Substitutions in a nanobody against small nuclear ribonucleoprotein G

A methionine on one strand of small nuclear ribonucleoprotein G, a member of the spliceosomal Sm ring, lay where two loops of the starting nanobody met. No binding was measured for any design here: the structures and the outcomes are all predictions.

Target sequence: MSKAHPPELKNRFLVVKLNGGRHVQGILRGFDPFMNLVIDECVEMAPGGQQNNIGMVVIRGNSIIMLEALERV

Starting nanobody (VHH): QVQLQESGGGLVQAGDSLRLSCTTSGSTSSILEIGWFRQAPGEEREFGASILSNGILLYADSVKGRFTISRDNAKNTVYLQMNSLKAEDTAVYYCAAGFDLLSIRADEYDYWGQGTQVTVSS

The two are predicted to dock like this:
């Protein structure tokens, strides 16, 4: 029986920087080999400074520029 | 078999910058992630930053805004630019190659360099 651990980054709070100067933050619940991410409790930071609470979302891997792992709260 | 070699370490003053290099050789086509770790005396290796084969960057919170990872594929080299260095950045810095995505644990990386010492005096 495999005892492989899930990636340490899973269930961590992330900032996800996207194309176009946009970013979201939330909890990483999973990802696939194409870097599509499932982000829970997602808050989007629009370019105009507006914060939008959007729940659980899928972020397309090809939109991602950078990830920043934050300390879990 | 993959070989990694770090360079660029040294003794610097707080506030200074250094650029570390990690040159890879051998069977490199299957590498999915190159990461930088650091280890202070008496501590475990701590993840700093990584670059995925598709170009996505990953940073630990402790180094964001001060450290930048980049890559020059023509030279098989990954760089760690370290700015605004502090005494707490003193450590041996290692680069490592992995075959899984989004790896931040040392045991998720398969091949390691020998390490390069960075010492930041106040």
């Amino acid at each position: 029986m495999s005892k492989a651990h899930p990636p340490e980054l899973k269930n961590r709070f992330l900032v996800v920087k996207l194309n176009g100067g946009r970013h979201v933050q939330g909890i990483l619940r999973g990802f696939d080999p194409f870097m599509n991410l499932v982000i829970d409790e997602c808050v989007e930071m629009a370019p105009g400074g507006q914060q939008n609470n959007i729940g659980m979302v899928v972020i397309r891997g090809n939109s991602i520029i950078m990830l920043e792992a934050l300390e879990r709260v | 078999q993959v070989q990694l070699q770090e360079s660029g370490g040294g003794l610097v003053q707080a506030g200074d910058s250094l650029r570390l290099s990690c040159t890879t050789s051998g069977s490199t086509s299957s590498i999915l992630e190159i990461g930088w770790f650091r280890q202070a005396p008496g501590e475990e290796r701590e993840f700093g930053a990584s670059i995925l084969s598709n170009g996505i960057l990953l940073y630990a919170d402790s180094v964001k805004g001060r450290f930048t990872i980049s890559r020059d594929n023509a030279k098989n080299t990954v760089y760690l630019q370290m700015n605004s260095l502090k005494a707490e950045d003193t450590a041996v810095y290692y680069c490592a190659a992995g075959f899984d995505l989004l790896s931040i644990r040392a045991d998720e990386y398969d091949y390691w360099g020998q390490g390069t010492q960075v010492t930041v005096s106040s």

Residues are numbered sequentially along each chain, not by an antibody scheme. That methionine, the target's Met35, touched Leu52 and Ile56 of CDR2 and Leu101 and Leu102 of CDR3. The nanobody's Leu57, Tyr59 and Asp61 formed backbone hydrogen bonds with the target's Ile65, Leu67 and Ala69, much like an extra strand on a sheet. Salt bridges joined its Lys64 to the target's Glu68 and its Arg105 to the target's Glu8. Each trial changed the nanobody and was compared with the best version so far, the working design.

Trial 1 was Ile56Leu + Leu101Pro. Ile56 had rested against the target's Met35 and Ile64, and Leu101 against its Pro33 and Met35. The variant came out far behind in the prediction, with no dependable placement on the target. Proline may have distorted CDR3, or leucine may have fitted less well than the beta-branched isoleucine; the pair could not be separated.

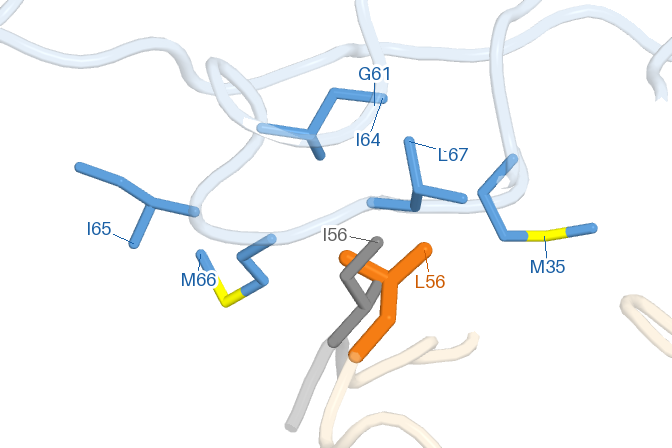
Ile56Leu near the target's Met35 and Ile64, with the old side chain in gray, the new one in orange and target residues in blue. Dashes in these pictures mark polar contacts in a single prediction; the text counts only contacts that most of the models share.

Trial 2, Leu102His, replaced a CDR3 side chain that sat among the target's Leu9, Phe31, Met35 and Leu67. The modelled interaction got much weaker, and the binding mode became uncertain. Those neighbours are all hydrophobic, so a flat, polar ring probably suited them poorly.

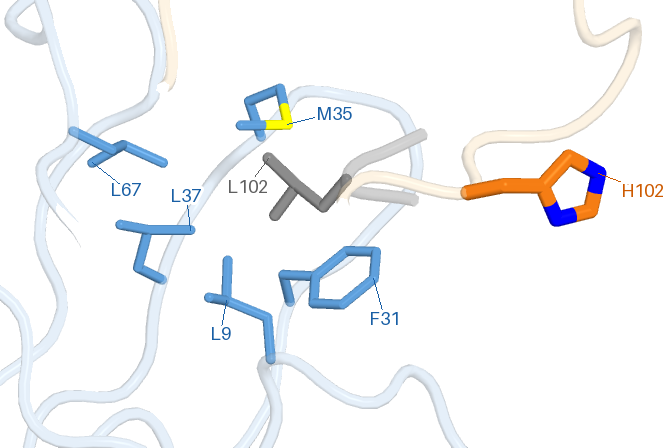
Leu102His laid onto the earlier design's pose, with the target's Leu9, Phe31, Met35 and Leu67.

Trial 3 introduced two aromatic rings with Leu58Phe + Leu101Tyr. Leu58 had touched the target's Leu9 and Leu67, and Leu101 its Pro33 and Met35. This was a poorer predicted binder, and its contacts could not be read reliably. Either larger side chain might have crowded the interface.

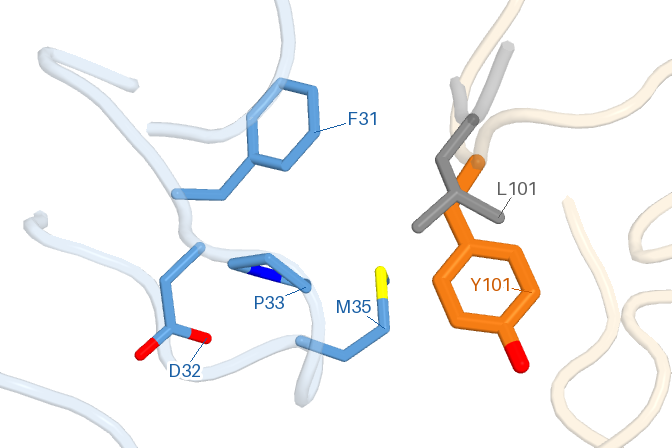
Leu101Tyr beside the target's Phe31, Asp32, Pro33 and Met35.

Trial 4 combined Tyr59Met + Leu102Val. Tyr59 had lain against the target's Met66 while its backbone bonded to Leu67 and Ala69, and Leu102 had occupied the hydrophobic pocket. The pair was predicted to destabilize the complex severely, and no clear arrangement emerged. Losing the ring over Met66, shortening the residue in the pocket, or both could have been responsible.

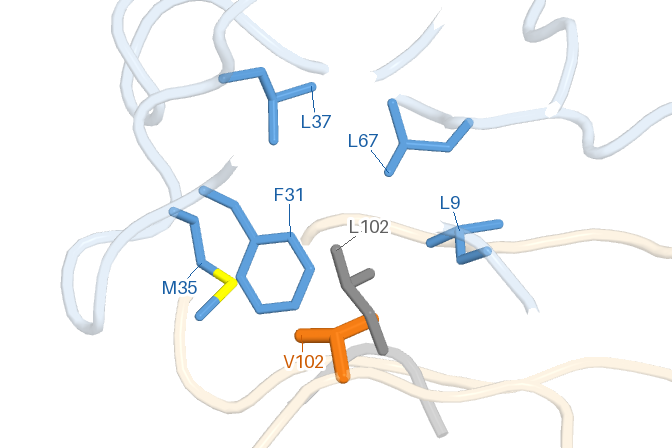
Leu102Val among the target's Leu9, Phe31, Met35, Leu37 and Leu67.

Trial 5, Asp100Arg, reversed the charge of a CDR3 residue that had no lasting contact with the target. It came out ahead in the prediction and became the working design. Arg100 made no consistent contact either, but the nanobody's Arg105 now also reached the target's Pro6 and Pro7. The benefit was presumably indirect, perhaps through a shift in the loop or a more favorable charge near the target's acidic residues.

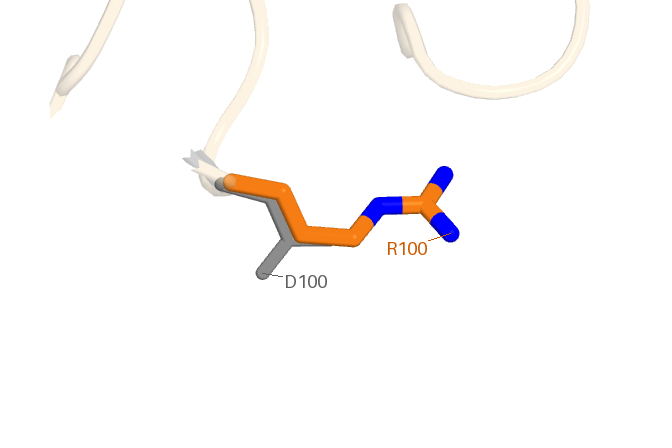
Asp100Arg, with no target residue close enough to be drawn.

Trial 6 made Leu102Val alone, at the position surrounded by the target's Leu9, Phe31, Met35 and Leu67. The result was a far poorer predicted binder that could not be placed with any certainty. Valine is hydrophobic but shorter than leucine and branched nearer the backbone, which suggested that the pocket needed the right shape as well as a nonpolar occupant.

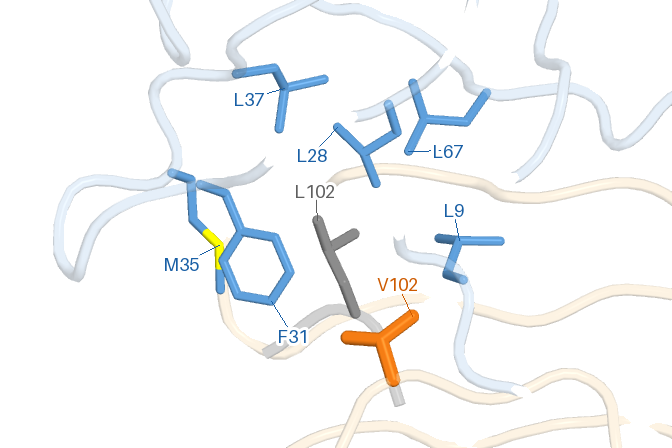
Leu102Val with the target's Leu9, Leu28, Phe31, Met35, Leu37 and Leu67.

Trial 7 was Leu101Ser + Leu102Phe, changing both the leucine beside the target's Pro33 and Met35 and the leucine in the pocket. The modelled interaction weakened sharply, leaving no trustworthy geometry. Phenylalanine may have been too bulky, consistent with a pocket that is selective for shape, although the small serine could also have cost contact.

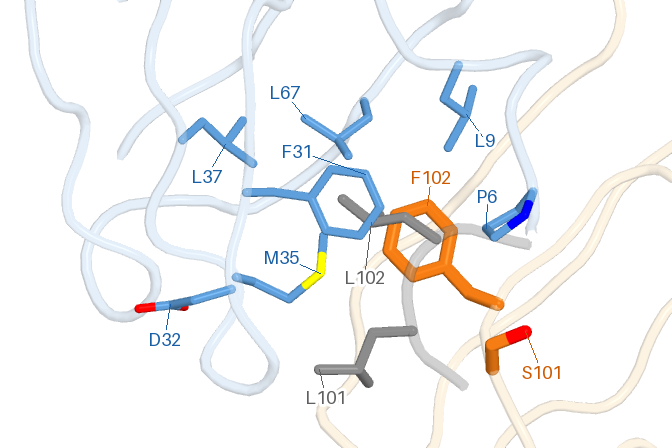
Leu101Ser + Leu102Phe near the target's Leu9, Phe31, Asp32, Met35 and Leu67.

In trial 8, Ile104Phe altered the CDR3 residue lying along the target's Pro7, Glu8 and Leu9. The variant fell far behind in the prediction, and its position on the target was unresolved. A rigid ring probably could not settle into the space used by a compact aliphatic side chain.

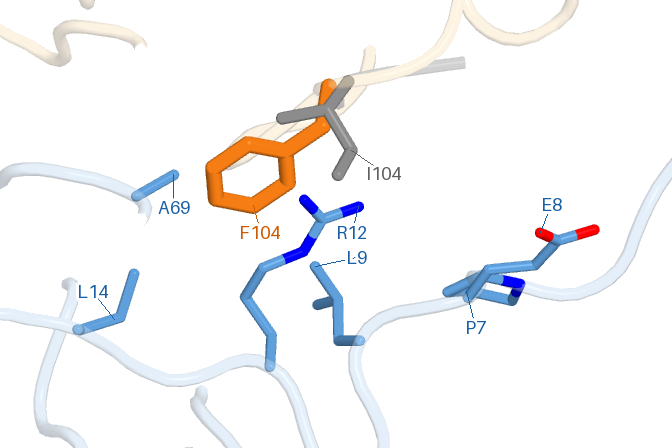
Ile104Phe beside the target's Pro7, Glu8, Leu9 and Arg12.

Trial 9 replaced two arginines through Arg100Trp + Arg105Gly. Arg100 had stayed largely clear of the target, whereas Arg105 had stretched across its Pro6, Pro7 and Glu8. The substitutions were predicted to destabilize the complex. Trp100 found no regular partner, and Gly105 only grazed Glu8. Elsewhere, the nanobody's Ile56 reached the target's Leu67, Glu108 bonded to the backbone of Glu8, and Asp107 came close to Glu8's like charge. Lost coverage at position 105 was a plausible cause, but so was giving up Arg100.

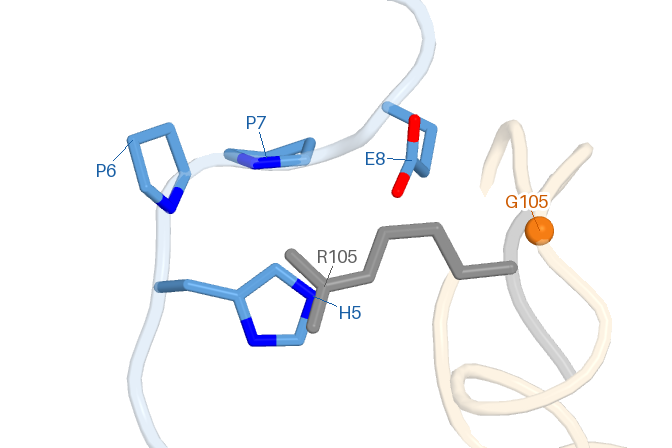
Arg105Gly beside the target's His5, Pro6, Pro7 and Glu8.

Trial 10 made Ile56Val + Leu57Phe in CDR2. Ile56 had touched the target's Met35 and Ile64; Leu57 had leaned on Met66 and formed backbone bonds with Ile65 and Leu67. The modelled interaction got weaker. Val56 kept isoleucine's partners and added Leu67, while Phe57 kept the backbone bonds but lost Met66. That missing contact may have contributed, though neither substitution was isolated here.

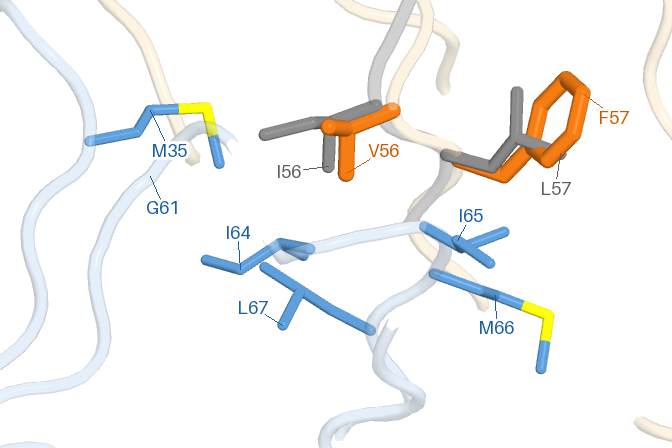
Ile56Val + Leu57Phe along the target's Met35, Ile64, Ile65, Met66 and Leu67.

Trial 11, Ile104Lys, put a positive charge where isoleucine had met the target's Pro7, Glu8 and Leu9. It was a much poorer predicted binder, with no settled binding mode. Although Glu8 offered an opposite charge, the target's Arg12 was also nearby. Together with the phenylalanine result, this suggested that the position called for a compact, nonpolar side chain.

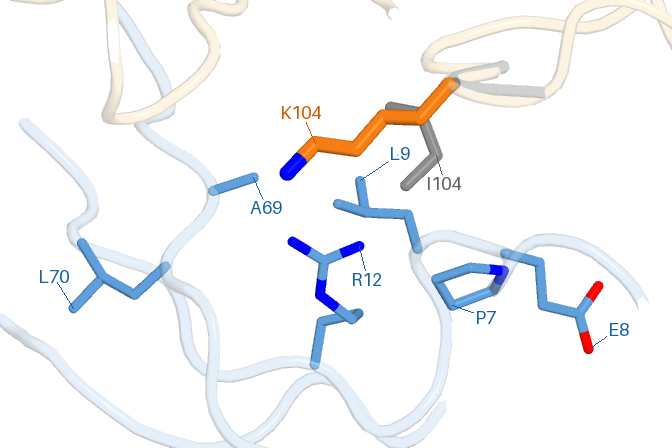
Ile104Lys laid onto the earlier design's pose, with the target's Pro7, Glu8, Leu9 and Arg12.

Trial 12 was Phe99Arg + Leu101Gln. Phe99 had made no persistent target contact, and Leu101 had rested on the target's Pro33 and Met35. The pair was predicted to stabilize the complex and joined Arg100 in the working design. Arg99 likewise had no steady partner, while Gln101 kept Met35 and formed a hydrogen bond to the backbone of Pro33. Glutamine offers a nonpolar stem with a polar tip, which may have suited this spot, but the credit could not be divided between the two substitutions.

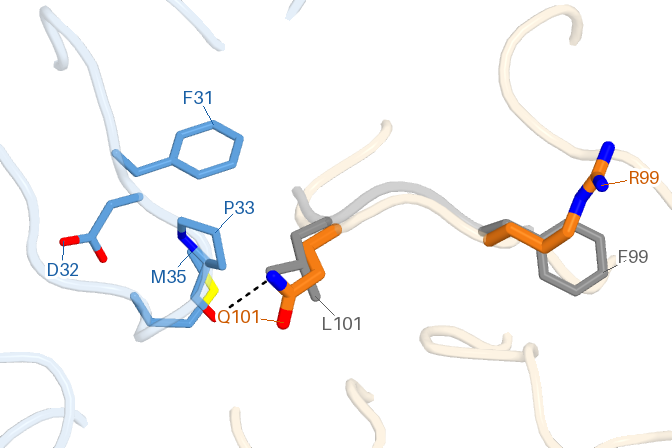
Phe99Arg + Leu101Gln, with the target's Phe31, Asp32, Pro33 and Met35.

Trial 13 brought in Leu52Met + Arg105Met. Leu52 had touched the target's Met35, and Arg105 at this stage lay against Pro7 and Glu8. The modelled interaction got stronger, and both methionines were carried forward. Met52 only brushed Met35, while Met105 retained Pro7 and Glu8. A positive charge at position 105 thus appeared dispensable, with a long nonpolar chain able to cover the same surface. The contacts did not explain the gain itself.

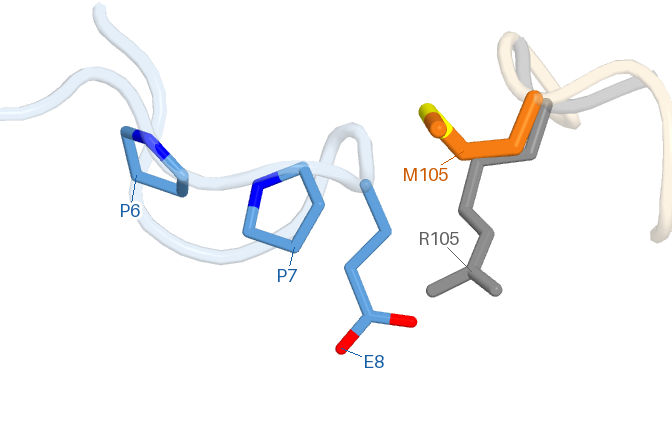
Arg105Met beside the target's Pro6, Pro7 and Glu8.

Trial 14 paired Glu33Gln + Met105Lys. The nanobody's Glu33, in CDR1, had no sustained contact with the target, and Met105 had covered the target's Pro7 and Glu8. In the prediction this variant came out far behind and lacked a reliable orientation. Since arginine had been tolerated at position 105, positive charge alone was an unlikely explanation. Lysine may have covered the surface less well, or Glu33 may have helped support the nanobody's loops.

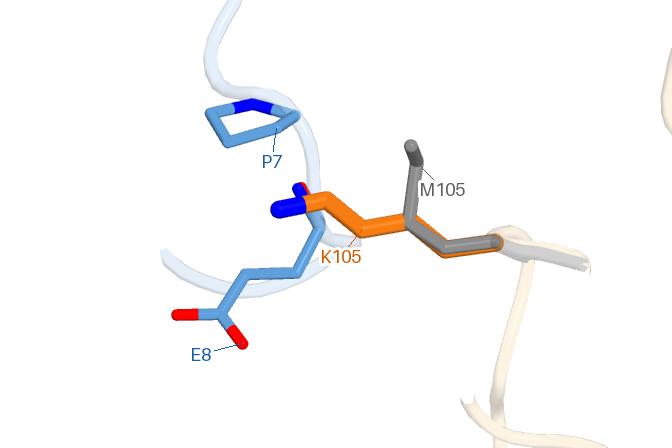
Met105Lys laid onto the earlier design's pose, beside the target's Pro7 and Glu8.

Trial 15 made Leu57Phe on its own, where leucine had touched the target's Met66 and bonded through its backbone to Ile65 and Leu67. The predicted destabilization was large. Phe57 kept Met66 and the bond to Leu67 but lost the bond to Ile65. In trial 10 it had lost Met66 instead, so the ring seemed unable to preserve both the side-chain contact and the full strand pairing.

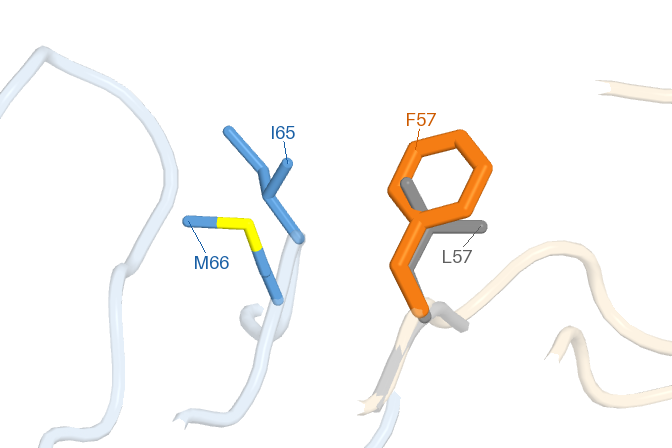
Leu57Phe beside the target's Ile65 and Met66.

Trial 16, Leu57Arg, changed that same leucine, with its Met66 contact and its backbone bonds to the target's Ile65 and Leu67. The variant was a poorer predicted binder. Arg57 held both bonds but no longer lay against Met66, suggesting that backbone pairing did not make up for the missing hydrophobic contact.

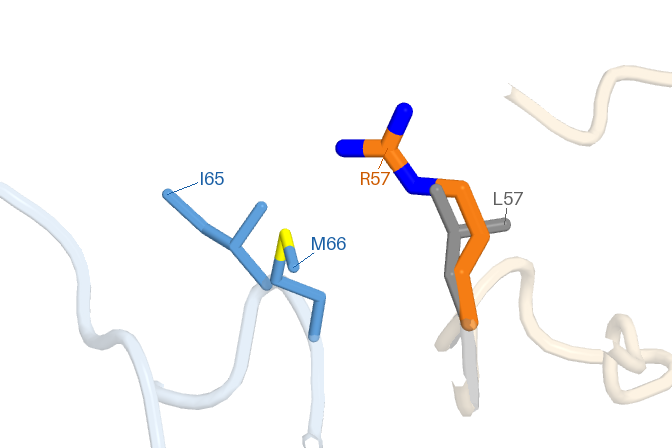
Leu57Arg beside the target's Ile65 and Met66.

The best design overall was the one from trial 13, carrying Leu52Met + Phe99Arg + Asp100Arg + Leu101Gln + Arg105Met. It came out far ahead of the starting nanobody in the prediction, with a confidently modelled interface.

Final nanobody: QVQLQESGGGLVQAGDSLRLSCTTSGSTSSILEIGWFRQAPGEEREFGASIMSNGILLYADSVKGRFTISRDNAKNTVYLQMNSLKAEDTAVYYCAAGRRQLSIMADEYDYWGQGTQVTVSS

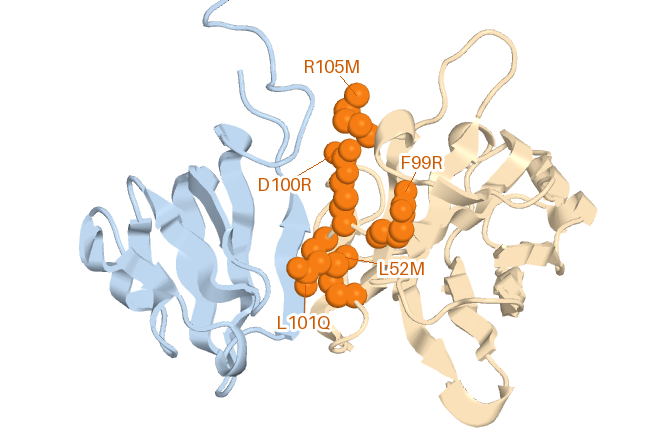
The whole final complex, with the target in pale blue, the nanobody in pale orange and the side chains that differ from the start as orange spheres.

Against this target, the predictions favored a paired strand beside a closely fitted hydrophobic core. Binder positions 57, 59 and 61 supplied backbone bonds to the target's Ile65, Leu67 and Ala69, with leucine at 57 preferred over phenylalanine or arginine against Met66. Leu102 suited the pocket formed by the target's Leu9, Phe31, Met35 and Leu67, and Ile104 suited the surface by its Glu8 and Leu9. The binder's Ile56, Leu58 and Tyr59 added nonpolar contact but were only changed in pairs, and its Lys64 salt bridge to Glu68 was never varied.

The predictions allowed more freedom around that core. They favored arginine over aspartate at binder position 100 and, each as part of a pair, glutamine at 101 to reach the target's Pro33 backbone and methionine at 105 to cover its Pro7 and Glu8. They argued against shortening the side chain at 102 or making it polar, against lysine at 104, and against aromatic rings in place of the aliphatic residues at 57, 102 and 104.